# Sequence variants of a minibinder against ATP synthase subunit delta

The target was ATP synthase subunit delta from Alkalihalophilus pseudofirmus.

Target sequence: MSNQAVANRYAYALFQLAEEKSILSQVVQEMELVKEVVNTTPEFLQLLSHPKVTTEKKRAFIENSFKDSLSETSLHTLLLLVENKRIESLVDMIDSFKEMSYEAQDMAEAVVYSAKPLTSEEQAQIAVIFAKKVNKAKLLVTNVVNKDLLGGLKIRIGDRIYDGSVKSQLDRLERQLIAGTR

Starting binder sequence: SEEEKKIFEIEILILEILILPSLKQVLKAGKPTEKTYDTLVRILKRTIKIAEEHKDNPLARKIKKRLKKAFRKFLKKVGIEPDEDVQETLDSD

Modelled complex:
């Protein structure tokens, strides 16, 4: 079974349990926290995959690190990956879980490219406008500055790209954003 | 053992990662909820206790000092008077 297929199975189990307990949004936030630890602490996965560290010590390590920060559901999912020697699937599992959770909540992620950083208010206004445009209840906006843009906005939602090269769209967004800079 | 020392050092680094960014985020918001404050206090107390149990370890001493300094600065900025047991935690050596 591929690493991605394993990740999808664990993600689906986590999703079903989180949905059953009505803690889906909480578990999404908790999985993002775990992913941040993985990204900022390379030794984390090295320790959990190390053949000379016993499963008992790996379990204690996870509990000591996360028990105050994670729900029981999230904590047990990490422990299960360790017990089944699947910790290398952790990041892929988190990403798959987040995708399942966004679909269930009619949400999508959006990457907004702009020539200059957008304020939080500008990002919120873009989220509302484009959520309606793509028929979603909510967009989660991440702003990425791209100085090569010629005074416009470029928005990626899933596989689709909404190019702000159409002048009327930029004018409409510009009035709402008071961006006026490029 | 060397293995136990390495495991501990990774644990304490993770605990620091969990609390320091949260303190900075709350300072940007300017006003913690009571629940947020209680959670930060709980993590602080546990992290300091763990660090004191490993006082021979230079990383533990360094992390303890950084957390105490950051939390004192946080309390001053948000205007919260700590209760007696939080104050004892911050004043411990």
């Amino acid at each position: 079974m591929s690493n991605q297929a394993v990740a999808n199975r664990y993600a689906y189990a986590l999703f079903q349990l989180a949905e059953e307990k009505s803690i889906l949004s909480q578990v999404v936030q908790e999985m993002e926290l775990v992913k941040e630890v993985v990204n900022t602490t390379p030794e984390f996965l090295q320790l959990l995959s190390h053949p000379k560290v016993t499963t008992e010590k790996k379990r204690a390590f996870i509990e000591n690190s996360f028990k105050d920060s994670l729900s029981e559901t999230s904590l047990h999912t990490l422990l299960l990956l360790v017990e089944n020697k699947r910790i290398e699937s952790l990041v892929d599992m988190i990403d798959s879980f987040k995708e399942m959770s966004y679909e269930a909540q009619d949400m999508a992620e959006a990457v907004v490219y702009s020539a200059k950083p957008l304020t939080s208010e500008e990002q919120a206004q873009i989220a509302v406008i484009f959520a309606k445009k793509v028929n979603k209840a909510k967009l989660l906006v991440t702003n990425v500055v791209n100085k090569d843009l010629l005074g416009g906005l470029k928005i990626r939602i899933g596989d689709r790209i909404y190019d702000g090269s159409v002048k009327s769209q930029l004018d409409r967004l510009e009035r709402q954003l008071i961006a006026g800079t490029r | 053992s060397e293995e136990e020392k390495k495991i501990f050092e990774i644990e304490i680094l993770i605990l620091e990662i969990l609390i320091l960014p949260s303190l900075k985020q709350v300072l940007k918001a300017g006003k913690p909820t009571e629940k947020t404050y209680d959670t930060l206090v709980r993590i602080l107390k546990r992290t300091i206790k763990i660090a004191e149990e490993h006082k021979d370890n230079p990383l533990a001493r360094k992390i303890k000092k950084r957390l105490k300094k950051a939390f004192r600065k946080f309390l001053k900025k948000v205007g919260i008077e700590p209760d007696e047991d939080v104050q004892e935690t911050l004043d411990s050596d």

All structures and binding outcomes came from computed models of the complex, and none was measured.

## Design 1: L18I, I43M

Together, L18I and I43M seemed to enhance predicted affinity greatly. The starting binder had no reliable placement on the target. Now I18, in binder helix 1, packed against the target's hydrophobic L33 and F66, while M43, in helix 2, lay against target D68. Either mutation may have improved the fit, and both were carried forward as the baseline.

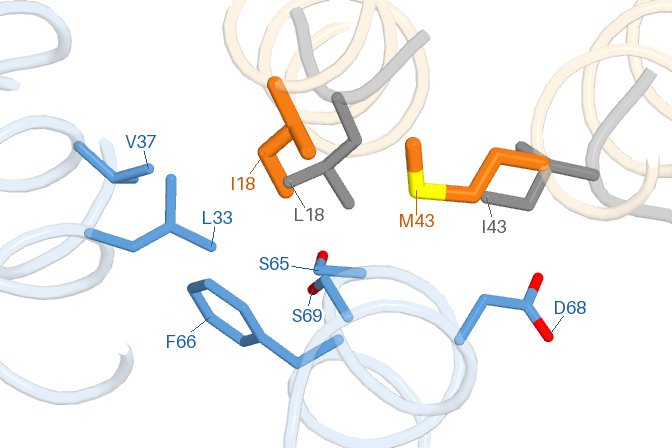
L18I and I43M near target L33, F66 and D68, with old side chains gray, new ones orange and target residues blue. Throughout, dashed lines are the polar contacts of just the one model drawn; a bond that most other predictions lack is treated as absent in the text.

## Design 2: E3R, I10Y, I14L

The E3R, I10Y and I14L variant was predicted to bind far worse, with no dependable docking, and was dropped. In the baseline's helix 1, E3 had formed a salt bridge with target K57, I10 had touched target E43, L47 and F61, and I14 had met target V37, F44, F61 and S65. Charge reversal or disturbed packing could each have been responsible.

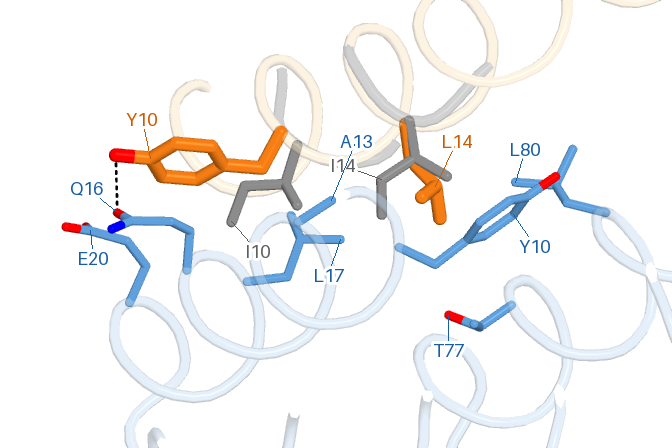
I14L and I10Y, with the baseline overlaid on the new pose, near target Y10, A13, L17 and L80.

## Design 3: E11F, I14V, T36V

Against the baseline, the modelled binding of the E11F, I14V and T36V variant was judged far worse. It had no convincing placement and was set aside. Phenylalanine could not keep binder E11's hydrogen bond to target N64, valine shortened the well-packed binder I14, and T36, in helix 2, had made no lasting contact. Their effects could not be separated.

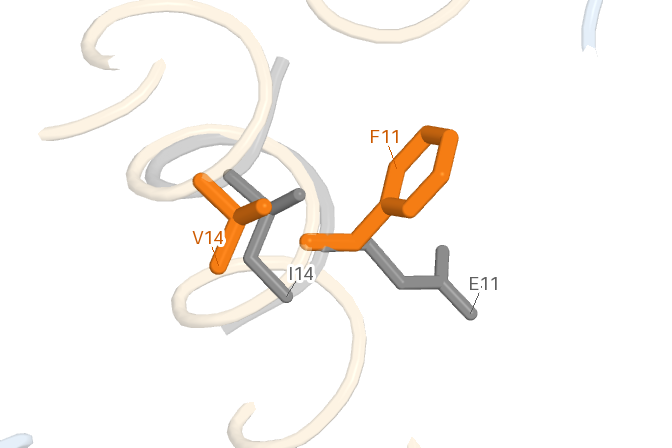
I14V and E11F, with the baseline overlaid on the new pose.

## Design 4: E11F, I14V, I17R

The E11F, I14V and I17R mutations greatly enhanced predicted affinity, and all entered the baseline. Binder F11 traded the hydrogen bond for packing across target F61, N64 and S65, while binder V14 touched only target V37. Further along helix 1, I17 had grazed target T40 and T41, whereas R17 hydrogen-bonded to T41 and the backbone of T40. Since design 3 shared E11F and I14V, the difference lay in adding R17, retaining binder T36, or both.

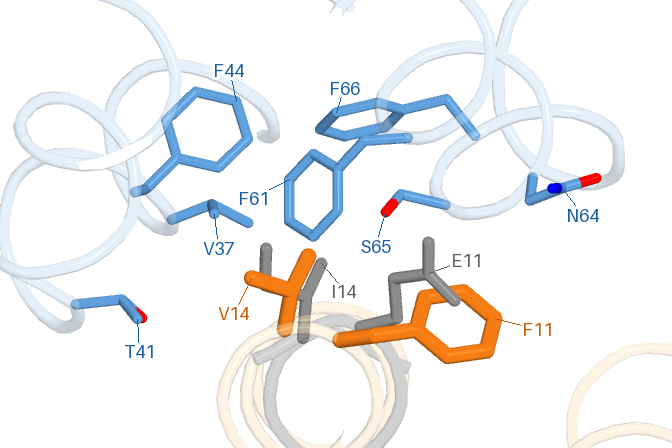
I14V and E11F beside target V37, F44, F61, N64 and S65.

## Design 5: F11I, Q25I

F11I and Q25I, applied to this baseline, yielded a slightly looser binder in the models and were not kept. Binder I11 still reached target F61 and N64 but no longer S65, and position 25 in helix 1 made no stable contact either way. The broader aromatic ring may have covered this patch better.

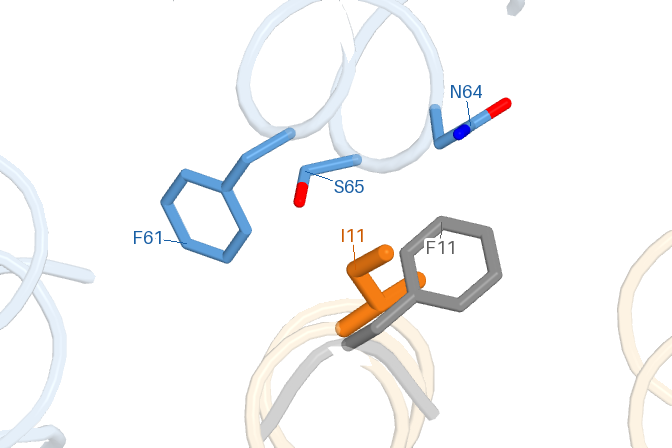
F11I beside target F61, N64 and S65.

## Design 6: K6E, T47I, E81D

Predicted affinity for the K6E, T47I and E81D variant went down, so the baseline stood. These positions, in helix 1, helix 2 and a loop respectively, had no persistent target contact before or after. Yet binder R17, I18 and M43 lost their respective contacts with target T41, L33 and D68, suggesting an indirect shift in the fit.

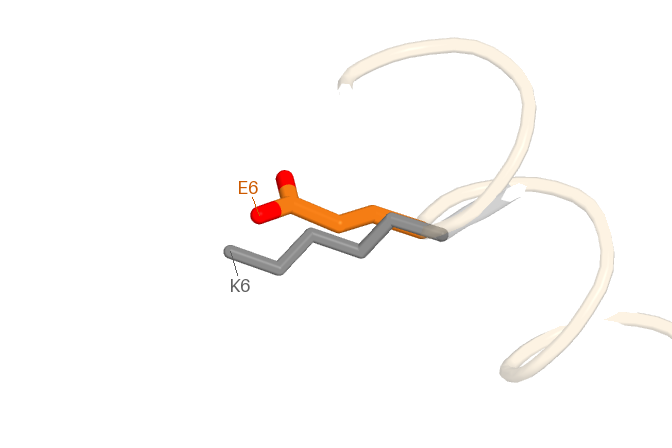
K6E on the binder.

## Design 7: I7Y, I10W, V14Q

I7Y, I10W and V14Q seemed to diminish predicted affinity sharply, leaving no trustworthy binding mode, and were discarded. In helix 1, I7 and I10 had both rested on target L47, and V14 on target V37. Bulky rings may have crowded this surface, or polar glutamine may have suited it poorly.

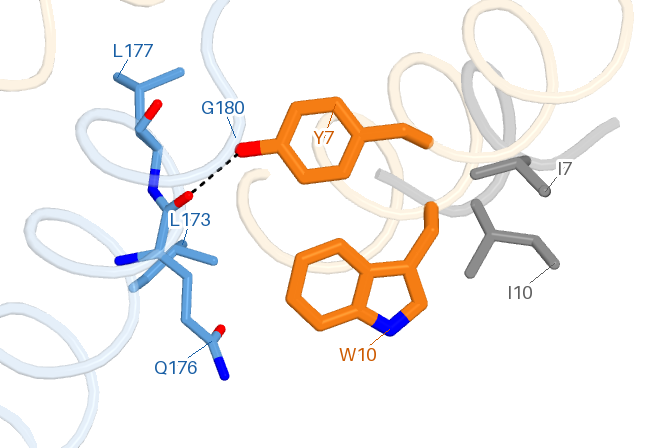
I10W and I7Y, with the baseline overlaid on the new pose, near target L173, Q176 and L177.

## Design 8: F11E, V14W

For the F11E and V14W variant, the upshot was far weaker predicted binding and an uncertain placement, so neither mutation stayed. Binder F11 had covered target F61, and binder V14 had met target V37. Glutamate at position 11 had allowed docking in design 1, which made the large tryptophan the likelier obstacle, although it was not tested alone.

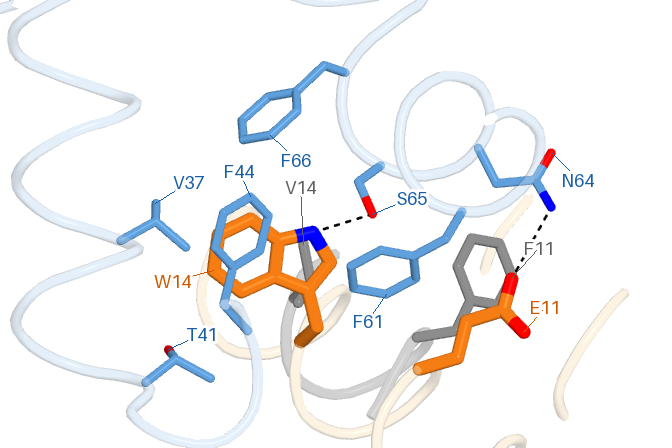
V14W and F11E beside target V37, F44, F61 and N64.

## Design 9: E9R

The E9R variant was compared with the baseline, and its computed binding was judged about equivalent. In helix 1, E9 had lacked a regular partner, whereas R9 formed a salt bridge with target E43. Binder E3 also paired with target K57, but binder M43 left target D68. The added charge pairs brought no clear net benefit, and E9 stayed.

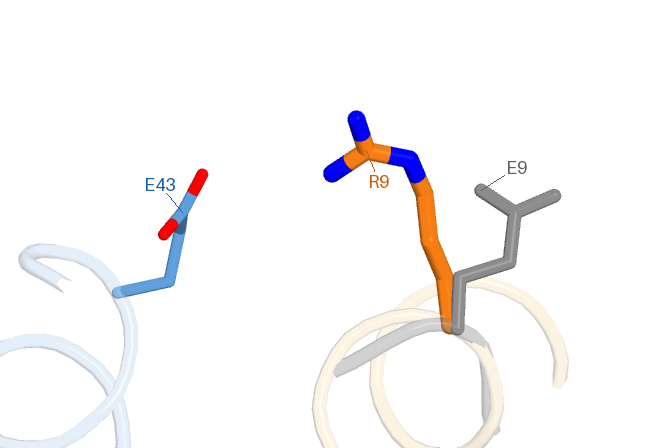
E9R beside target E43.

## Design 10: L15F

The L15F substitution severely reduced predicted affinity and was rejected. L15, in helix 1, had sat against target S65, and with phenylalanine the binder could not be placed reliably. As both side chains are hydrophobic, the trouble was probably the ring's size or rigid shape.

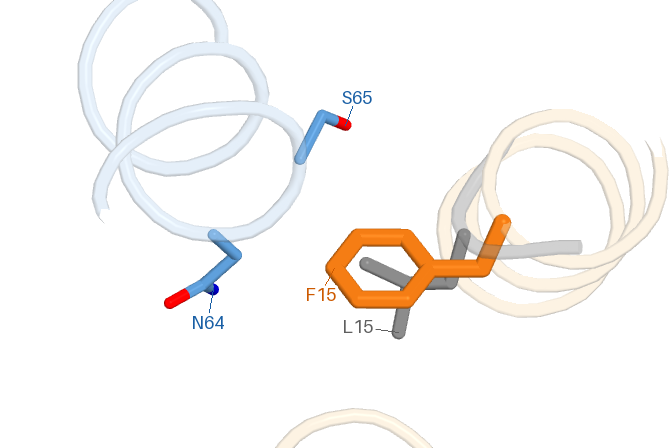
L15F beside target N64 and S65.

## Design 11: L13K

L13K, applied to the baseline, yielded a slightly tighter binder by prediction and was carried forward. L13, in helix 1, had not engaged the target consistently, but K13 formed a salt bridge with target E43. Unlike E9R, it reached this acidic residue without costing a contact elsewhere, which may explain the small gain.

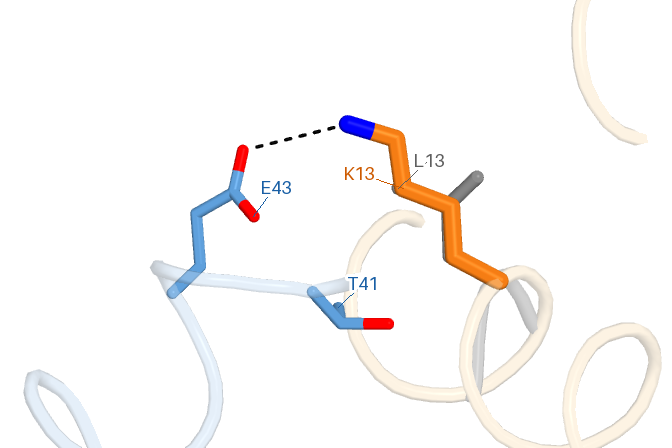
L13K beside target T41 and E43.

## Design 12: V14L, I18Y

Predicted affinity for the V14L and I18Y variant fell steeply, and the baseline was retained. Binder V14 and I18 had fitted against target V37 and F66 respectively, but the variant had no credible docking. Both replacements were larger and may have kept helix 1 from seating closely.

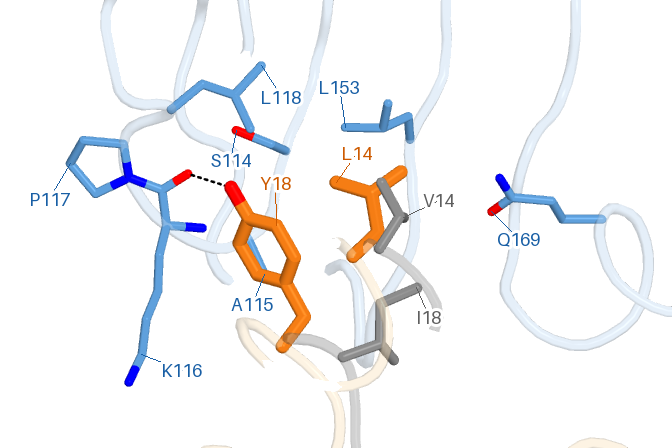
I18Y and V14L, with the baseline overlaid on the new pose, near target K116, P117 and L118.

## Design 13: Q25V, A51L

Q25V and A51L seemed to leave predicted affinity essentially intact and were not adopted. Neither position 25 in helix 1 nor position 51 in helix 2 held a target contact before or after. Binder R42 gained packing with target D68 while binder R46 moved off target K67, with no evident net effect.

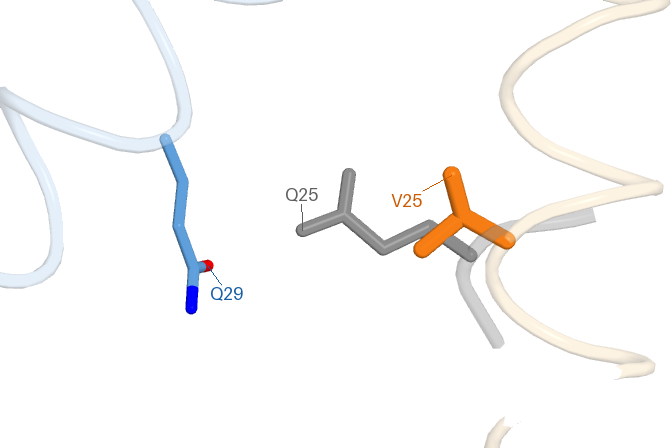
Q25V near target Q29.

## Design 14: E2D, V14I

With E2D and V14I, the verdict was much weaker predicted binding, so the baseline held. Position 2, at the start of helix 1, stayed out of steady contact. Binder I14 reached target T41, F44 and F61 as well as valine's partner, V37, so the contacts did not explain the drop. Crowding was possible, but an effect of E2D could not be excluded.

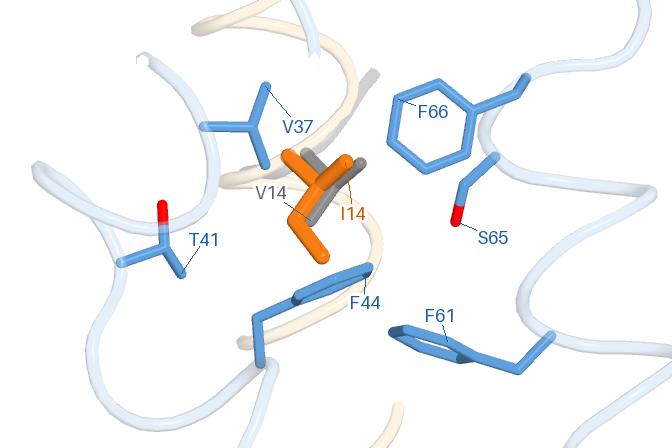
V14I beside target V37, T41, F44 and F61.

## Design 15: K13H

When the K13H variant was assessed against the baseline, its modelled binding was judged worse. The salt bridge to target E43 disappeared, as did binder R17's hydrogen bonds to target T40 and T41. Histidine, shorter and mostly uncharged at neutral pH, was presumably a poorer partner for glutamate. Lysine was kept.

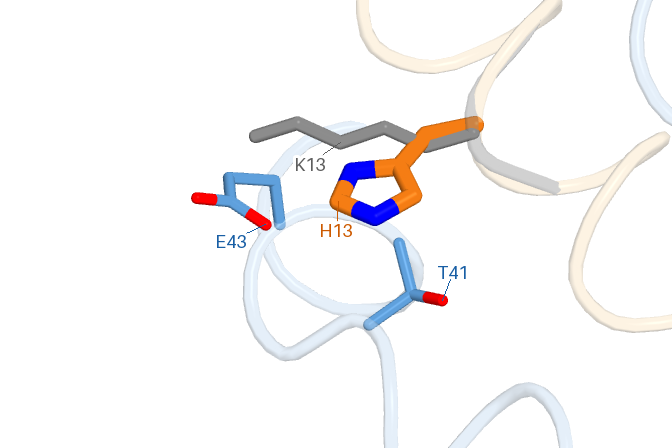
K13H beside target T41 and E43.

## Design 16: I7F, R46Q

The I7F and R46Q mutations strongly reduced predicted affinity, left the binder's placement unresolved and were dropped. Binder I7 had touched target L47. In helix 2, R46 had hydrogen-bonded to the backbone of target N64 and lain against target K67 despite their like charges. Losing those contacts, or adding bulk at position 7, may have outweighed any relief from repulsion.

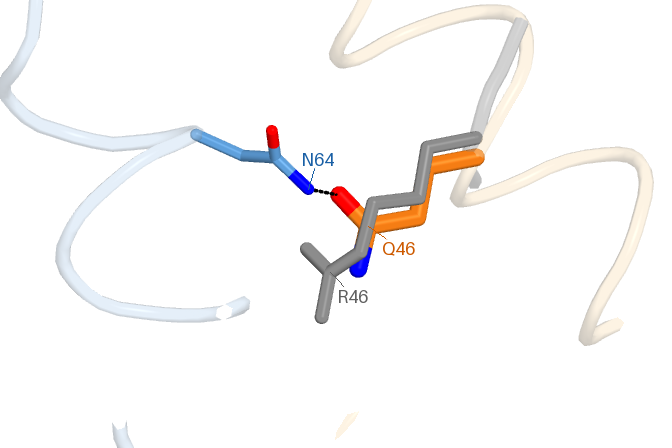
R46Q, with the baseline overlaid on the new pose, near target N64.

## Design 17: F11L, P32V, E88D

F11L, P32V and E88D together yielded a far looser binder in the models, with no reliable docking, and none was retained. Of these binder residues, only F11 had held the target, at F61, N64 and S65. However, design 5 had lost that ring at little cost, so leucine's shape or indirect effects from loop position 32 or position 88 in helix 4 may have contributed.

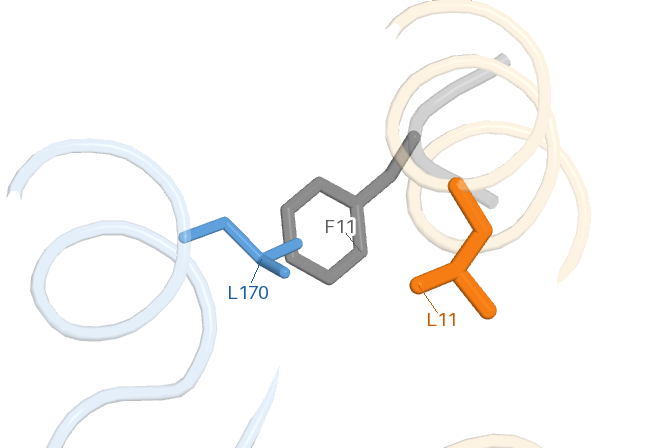
F11L, with the baseline overlaid on the new pose, near target L170.

## Design 18: P21Y

Predicted affinity for the P21Y variant went up, making it the new baseline. In helix 1, P21 had touched only target E36, whereas Y21 extended across target E32, L33 and E36. The broad ring probably improved packing, and removing proline may have steadied the helix. The gain came even though binder R17 lost its hydrogen bonds to target T40 and T41.

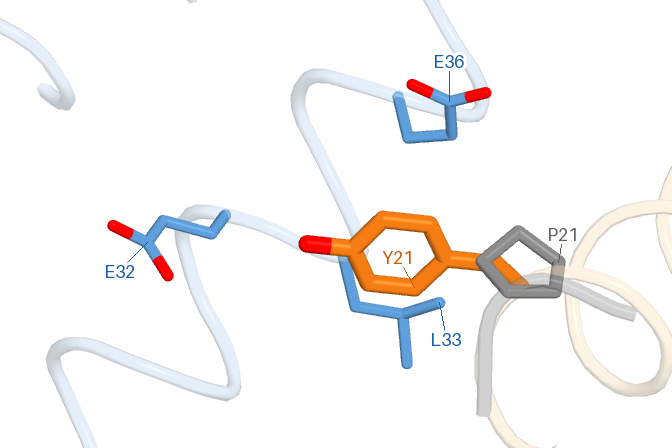
P21Y beside target E32, L33 and E36.

## The resulting binder

Design 18 ranked best overall, with predicted binding far better than that of the starting binder. It carried E11F, L13K, I14V, I17R, L18I, P21Y and I43M.

Final binder sequence: SEEEKKIFEIFIKVLERIILYSLKQVLKAGKPTEKTYDTLVRMLKRTIKIAEEHKDNPLARKIKKRLKKAFRKFLKKVGIEPDEDVQETLDSD

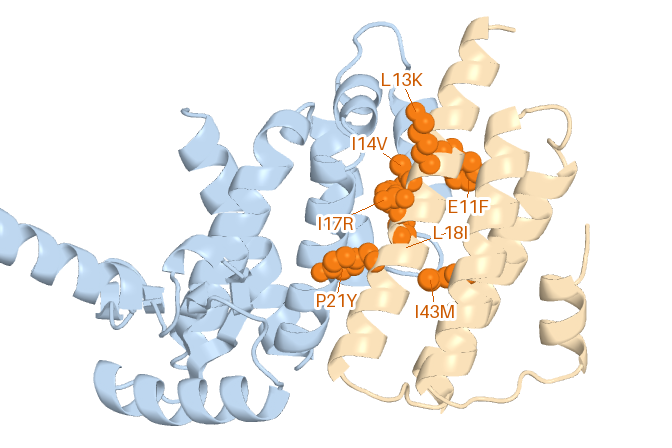
The final complex, with the target pale blue, the binder pale orange and side chains that differ from the start as orange spheres.

## What this target wants from a binder

The predictions favored a closely fitted hydrophobic face on binder helix 1: aliphatic I7 and I10 against target L47, small V14 against target V37, L15 against target S65, and I18 against target L33 and F66. Aromatic rings suited binder position 11, over target F61, N64 and S65, and position 21, over target E32, L33 and E36, although only Y21's benefit was isolated.

Around that face, the models slightly preferred a lysine at binder position 13, paired with target E43. Helix 2 supplied long side chains, with R42 forming a salt bridge to target D68, M43 packing against the same residue, and R46 bonding to the backbone of target N64. Binder R17 arrived with a large gain, but its hydrogen bonds did not persist.

The predictions disfavored phenylalanine at binder position 15 and histidine at 13. Variants that put rings at 7, 10 or 18, enlarged V14 or replaced R46 also fared far worse, though always alongside other mutations. Designs that changed only positions outside the interface brought no predicted gain.